# Fitting a helical minibinder to a Spirosoma DUF3859 protein

A patch of strands and loops, where aromatic and aliphatic side chains lie among charged ones, forms the binding site on the DUF3859 domain-containing protein from Spirosoma. A 63-residue minibinder covers it with an N-terminal loop and two helices. All structures here are predicted, and every outcome is computed from them rather than measured.

Target sequence: MGSNARLINYGVCRPTMESVSSAPLSPTGYHFGAEDLIFMEKVDRVKLKRGLVFGISYQVEGPQNAFLCRILHPILINPTTGKAYKETIEEKYSSADGGNFDYYRIEHAWEMISGKWIFQIEQFGRILLEKSFELYD

Starting binder: MEPPWEGYESEEDYILQEIKAEIQREFASELQEFLQEQKLSDKEKAKIFKKLQKKLKELLAKL

Co-folded model of the target and the binder:
Amino acid sequence: MGSNARLINYGVCRPTMESVSSAPLSPTGYHFGAEDLIFMEKVDRVKLKRGLVFGISYQVEGPQNAFLCRILHPILINPTTGKAYKETIEEKYSSADGGNFDYYRIEHAWEMISGKWIFQIEQFGRILLEKSFELYD
Amino acid sequence: MEPPWEGYESEEDYILQEIKAEIQREFASELQEFLQEQKLSDKEKAKIFKKLQKKLKELLAKL
Repeated sequence: MGSNARLINYGVCRPTMESVSSAPLSPTGYHFGAEDLIFMEKVDRVKLKRGLVFGISYQVEGPQNAFLCRILHPILINPTTGKAYKETIEEKYSSADGGNFDYYRIEHAWEMISGKWIFQIEQFGRILLEKSFELYD
Repeated sequence: MEPPWEGYESEEDYILQEIKAEIQREFASELQEFLQEQKLSDKEKAKIFKKLQKKLKELLAKL
């Protein structure tokens, strides 16, 4: 039994009650989580700056189940490890009422890379939703 | 345009919570950089990171 996803909002945003958790496979080695995501500007061409937060909110329809948020981005090279990353992946579980959001915080200079940043919500190898951003300097 | 403290109890609460979030972000960056230089397995690094971030969050909750 599959799920569907529908985009609700997107753009420059502000997370509330932000916290940090371990994510060894991500470019930084950690992920951000938040209680809510407040959208400030509904845009898909976004100017890079240190501390930029941008993302999407969406509804998942169907039974609660695991899914993935995949962010395709330009190659990021972590200067501490030398590792290169073309994507950032987070495993997720849909909420009971179906509301979800995902965002990326540009924190380090080596993350400030212009180009196409694409959020994909994926389940069982199927893309449920895709939202593209163009980040420019 | 909504004020920056939308979703918080007050402007003062917003400022406090944003400071706490900044401390958590800065600590995570420094801690992860330190752990990435250590001779530890990825599992042990993740365990230490989770434990210390949880403890930091607990300490910040007392503010």

Each variant is built on the working design, the best one so far, and compared with it. Target residues are marked as such, and all others belong to the binder.

## 1. What does Arg25Lys do in the first helix?

Predicted affinity decreases sharply with Arg25Lys. The arginine forms a salt bridge with target Glu18 and rests against target Phe32 and Arg105, despite the latter's like charge. With lysine, the binder cannot be placed reliably, which suggests that positive charge cannot stand in for arginine's flat guanidinium group.

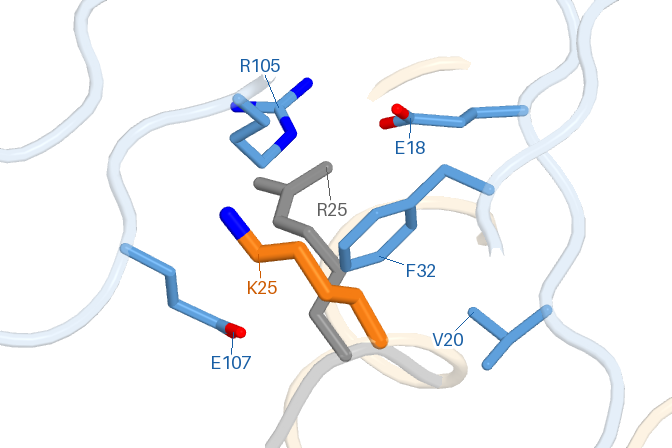
Arg25Lys, with the old side chain in gray, the new one in orange and target residues, including Glu18, Phe32 and Arg105, in blue. The close-ups each come from a single predicted structure, whose polar contacts are dashed; the description keeps to bonds found in a majority of the models.

## 2. How does Lys50Asp fare in the second helix?

Lys50Asp is favored by the calculation and enters the working design. Lysine has no consistent partner, whereas aspartate sits against target Ser22 and hydrogen-bonds to its backbone. Elsewhere, Gln36 meets target Thr80 and Lys57 meets target Ser19, so the benefit may be spread across the interface.

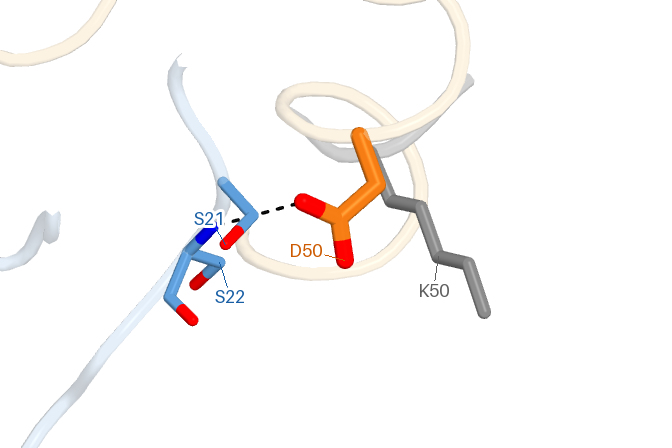
Lys50Asp beside target Ser21 and Ser22.

## 3. What happens with Asp50Thr?

Asp50Thr gives a better predicted binder and is carried forward. Threonine only grazes target Ser22, and the hydrogen bond disappears along with the contacts just gained by Gln36 and Lys57. The contacts do not explain this improvement.

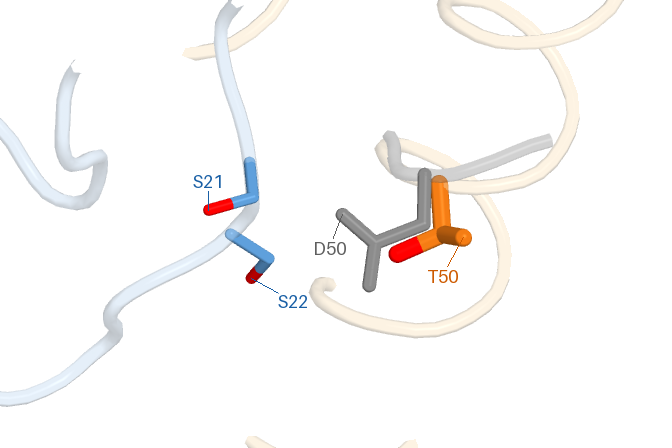
Asp50Thr with target Ser21 and Ser22.

## 4. What do Leu16Lys and Gln32Met do together?

Leu16Lys and Gln32Met, both in the first helix, are together expected to enhance affinity, and both stay. Position 16 has no lasting target contact before or after. Methionine lies against target Gly29 and Tyr30, as glutamine does, while Gln36 gains hydrogen bonds to target Asn78 and the backbone of target Thr28. A less polar side chain may suit the tyrosine ring, but neither substitution is tested alone.

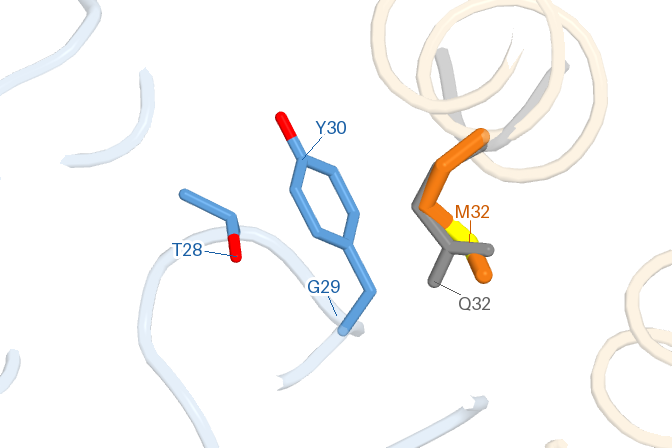
Gln32Met near target Thr28, Gly29 and Tyr30.

## 5. How does Glu18Val with Asp42Lys compare?

The predicted effect of the binder substitutions Glu18Val and Asp42Lys is strongly negative. In the working design, the first helix's Glu18 brushes target Pro15 and the second helix's Asp42 leans on target Pro24. The variant has no dependable placement. It loses two acidic groups at once, so the cause cannot be traced to either position.

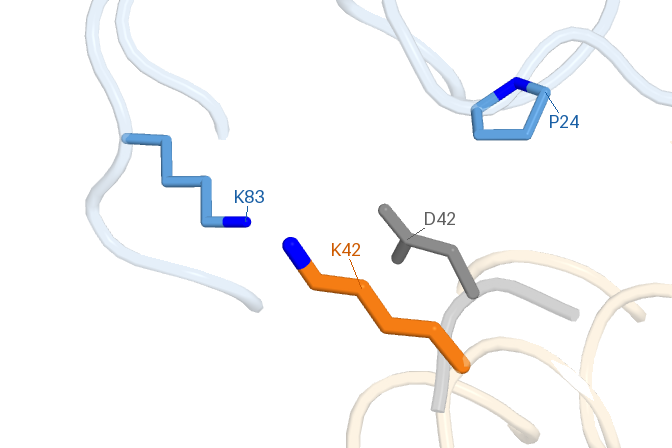
Asp42Lys laid onto the earlier design's pose, with target Pro24 and Lys83.

## 6. What follows from the charge reversal Arg25Glu?

Arg25Glu makes a far poorer predicted binder. The calculation finds no convincing arrangement for the complex. Glutamate cannot reproduce arginine's salt bridge and would probably repel target Glu18, and nearby target Arg105 apparently does not compensate.

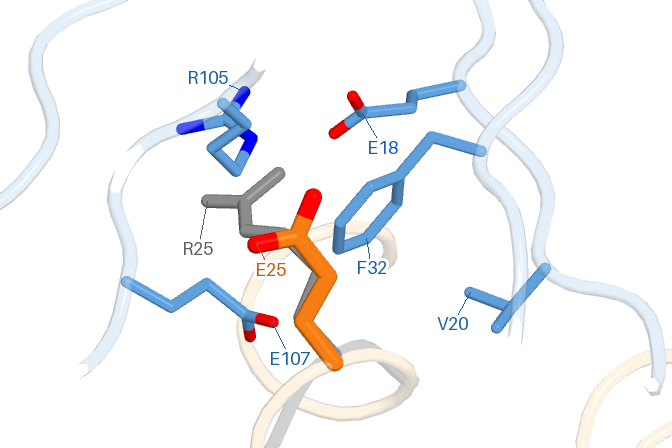
Arg25Glu laid onto the earlier design's pose, near target Glu18, Phe32 and Arg105.

## 7. What comes of Tyr14Trp and Gln17Tyr?

Predicted affinity holds about level with Tyr14Trp and Gln17Tyr, and neither is kept. In the first helix, position 14 loses a faint contact with target Arg14, while tyrosine at 17 takes over glutamine's contact with target Met17. The added aromatic bulk finds no new partner.

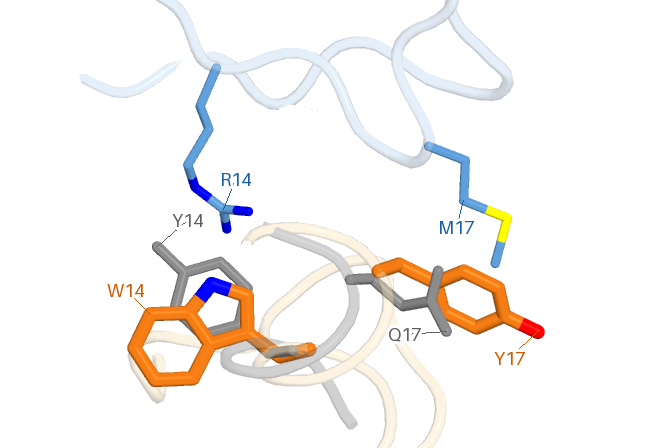
Gln17Tyr and Tyr14Trp with target Arg14 and Met17.

## 8. How does the loop substitution Pro4Glu fare?

Pro4Glu is essentially neutral in the calculation, so proline stays. Its backbone hydrogen bond to target Arg14 gives way to a glancing contact. Glutamate could in principle pair with that arginine, but no salt bridge appears.

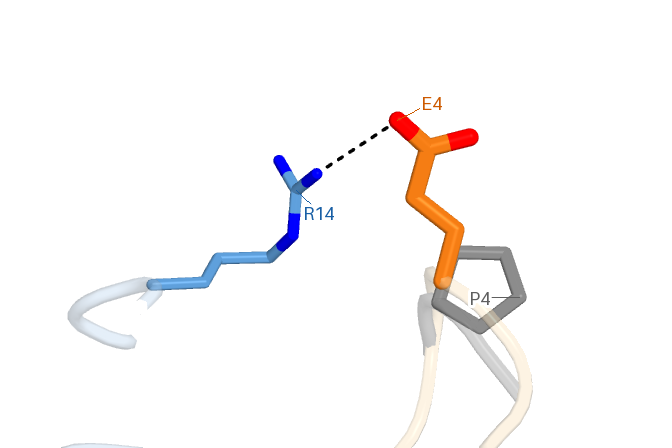
Pro4Glu beside target Arg14.

## 9. What is the effect of Trp5Arg with Thr50Asp?

Predicted affinity increases with Trp5Arg and Thr50Asp, and both join the working design. Loop position 5 only skims target Arg14 with either side chain. Asp50 settles against target Ser22, now hydrogen-bonding to both its backbone and its side chain. Ala28 gains contact with target Tyr30, while Pro4 loses its bond to target Arg14 and Glu33 leaves target Thr80.

The serine bonds are a tempting explanation, but threonine outranks aspartate in design 3. The gain could reflect Arg5, the changed background or the combination.

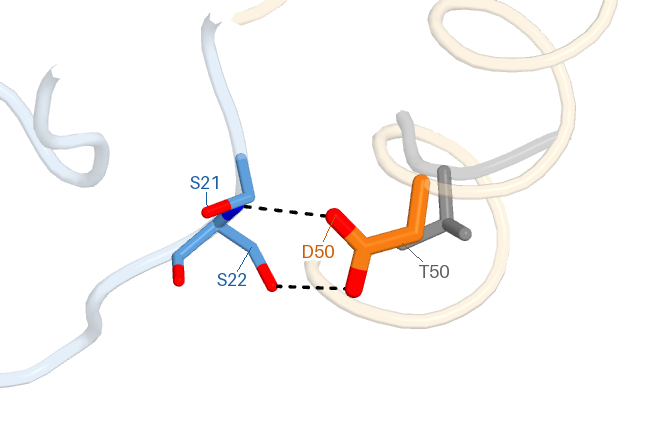
Thr50Asp next to target Ser21 and Ser22.

## 10. What does Phe49Leu change?

Phe49Leu is disfavored by the calculation. From the second helix, phenylalanine spans target Val20, Ser21, Ser22 and Tyr30, whereas leucine reaches only the serines. Losing the valine and tyrosine, the more hydrophobic partners, probably accounts for the decline.

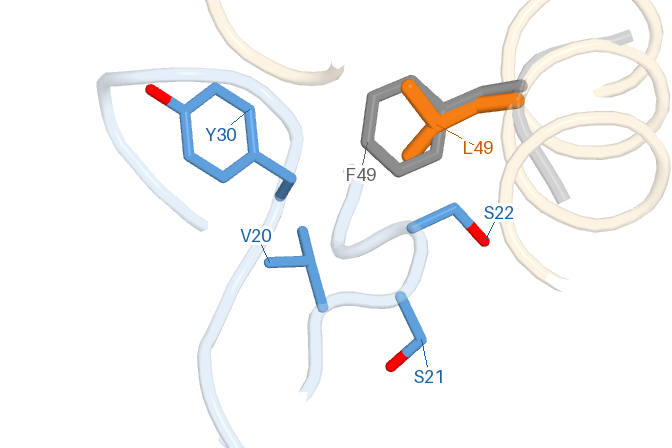
Phe49Leu among target Val20, Ser21, Ser22 and Tyr30.

## 11. How do Gln24His and Arg25Tyr perform?

Gln24His with Arg25Tyr is expected to reduce affinity greatly. Locally the fit looks reasonable: histidine firms up a marginal contact with target Val20, and tyrosine stays against target Phe32 while hydrogen-bonding to target Glu18 and Arg105. Asp50 also reaches target Ser21.

However, the salt bridge is gone, Tyr8 lets go of target Thr16 and Met17, and Gln17 leaves that methionine too. The other results at position 25 point to the missing arginine, although histidine may contribute.

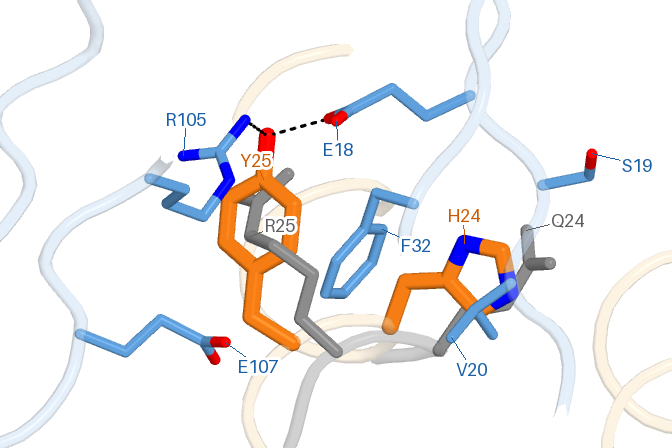
Arg25Tyr and Gln24His with target residues including Glu18, Val20, Phe32 and Arg105.

## 12. What does the added bulk of Ala28Val do?

Ala28Val yields a poorer predicted binder. This first-helix alanine nestles against target Val20 and Tyr30, and valine keeps only the tyrosine. Gln53 and Lys57 gain hydrogen bonds to the target backbone, but Tyr8 and Gln17 lose their hold around target Met17. The branched side chain may be too large here, shifting the binder.

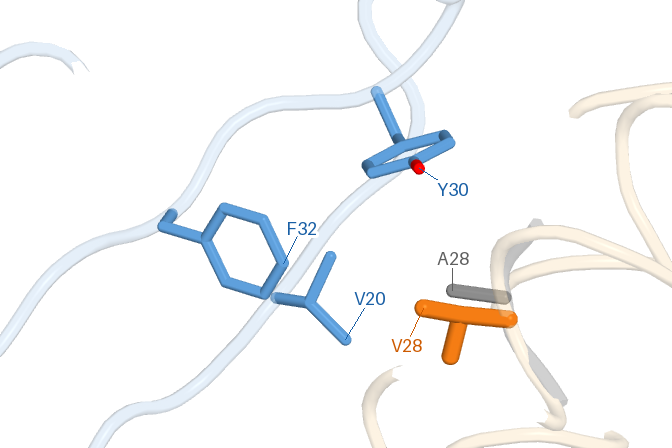
Ala28Val with target Val20, Tyr30 and Phe32.

## 13. How does the shorter amide of Gln53Asn compare?

Gln53Asn has a negative predicted effect. From the second helix, asparagine makes fuller contact with target Val20 than glutamine does. Yet Tyr8 loses its hydrogen bond to the backbone of target Met17, and Ala28 parts from target Tyr30. Those losses seem to outweigh the local gain.

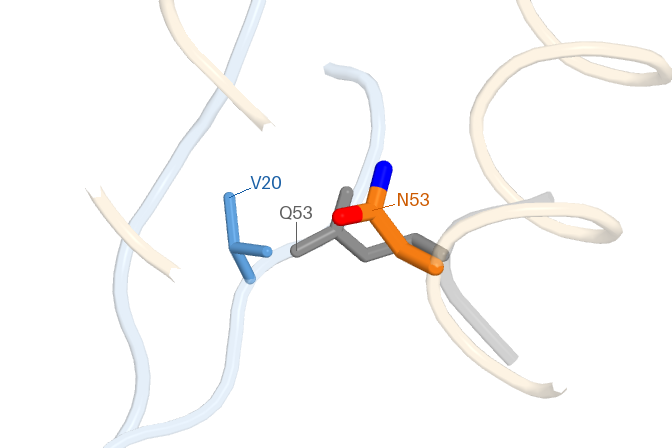
Gln53Asn beside target Val20.

## 14. What happens when Glu6Gly accompanies Arg25Glu?

Glu6Gly with Arg25Glu is heavily disfavored by the calculation. In the working design, Glu6 touches target Ile38 and its backbone bonds to target Arg14, while Arg25 pairs with target Glu18. The variant's position on the target is uncertain. Arg25Glu has that effect alone, so this design says little about glycine.

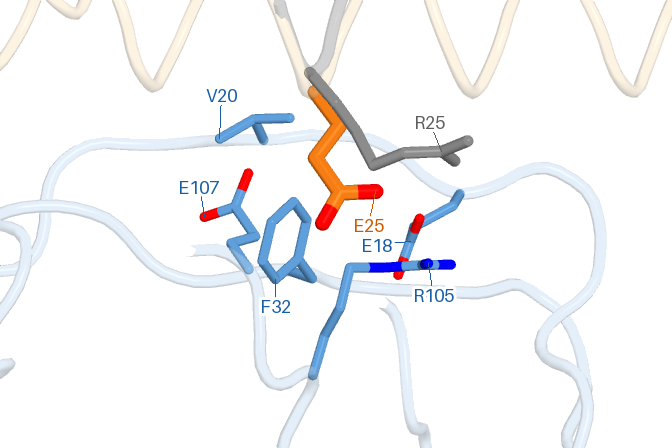
Arg25Glu overlaid on the earlier design's pose, with target Glu18, Phe32 and Arg105.

## 15. What does Glu6Asp do in the loop?

Glu6Asp leaves predicted affinity about the same and is not adopted. Aspartate keeps the contact with target Ile38 but lacks the backbone hydrogen bond to target Arg14, suggesting that this bond contributes little.

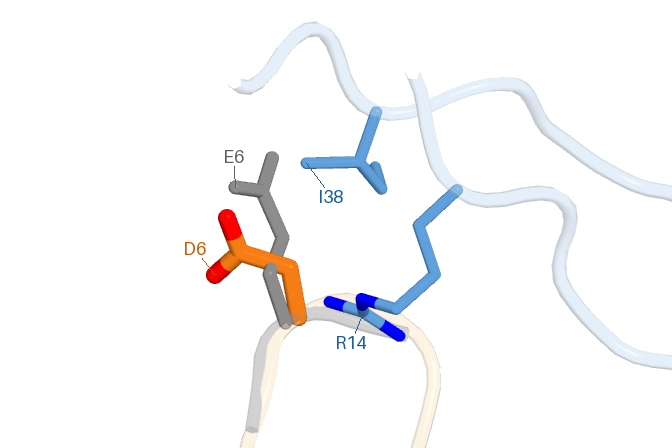
Glu6Asp near target Arg14 and Ile38.

## 16. How does the charge reversal Glu6Arg fare?

The predicted effect of Glu6Arg is negligible, and glutamate remains. Arginine still lies against target Ile38 and trades the backbone bond to target Arg14 for a salt bridge with target Asp36. The position appears to accept either charge.

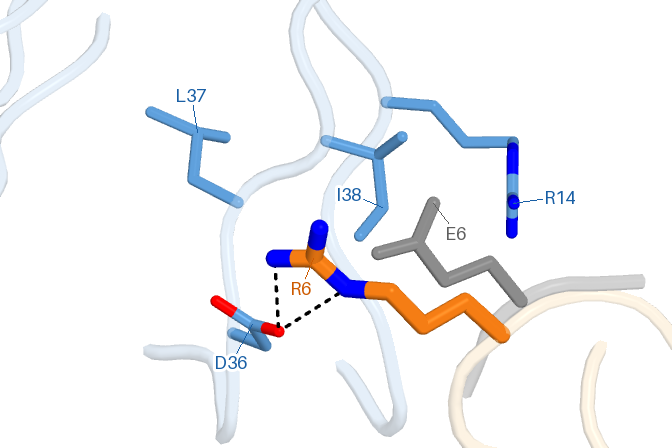
Glu6Arg with target Arg14, Asp36, Leu37 and Ile38.

## What does this target want from a binder?

The best of the series is design 9, a far better predicted binder than the start, with a confidently modelled interface. It carries Trp5Arg, Leu16Lys, Gln32Met and Lys50Asp.

Final sequence: MEPPREGYESEEDYIKQEIKAEIQREFASELMEFLQEQKLSDKEKAKIFDKLQKKLKELLAKL

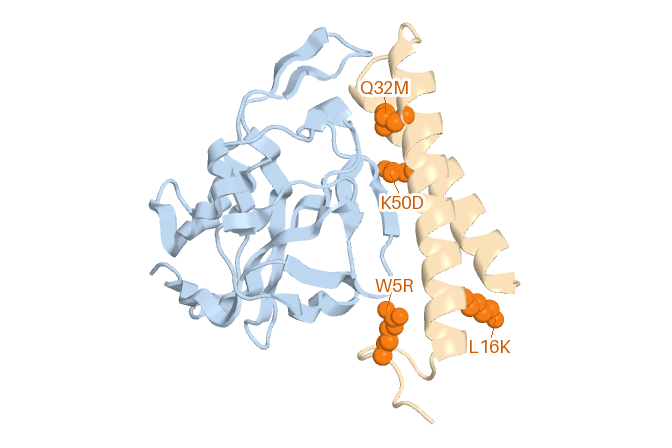
The final complex, with the target in pale blue, the binder in pale orange and side chains that differ from the start as orange spheres.

Above all, the predictions favor arginine at position 25, paired with target Glu18 and lying against target Phe32. At target Val20 and Tyr30, they favor a small alanine at 28 alongside a large aromatic ring at 49. Methionine at 32 also meets that tyrosine, although its support comes from a paired substitution.

Polar contacts complete the interface. At position 50, facing target Ser22, the calculation prefers a short aspartate or threonine to lysine, and at 53 it prefers glutamine to asparagine. Gln36 bonds to target Thr28 and Asn78. Tyr8 bonds to the backbone of target Met17, a link missing from several poorer predicted binders.

Positions 4, 6, 14 and 17 tolerate the substitutions tried, without predicted gain. The predictions argue against replacing Arg25, enlarging Ala28, shrinking Phe49 or Gln53, and combining Glu18Val with Asp42Lys.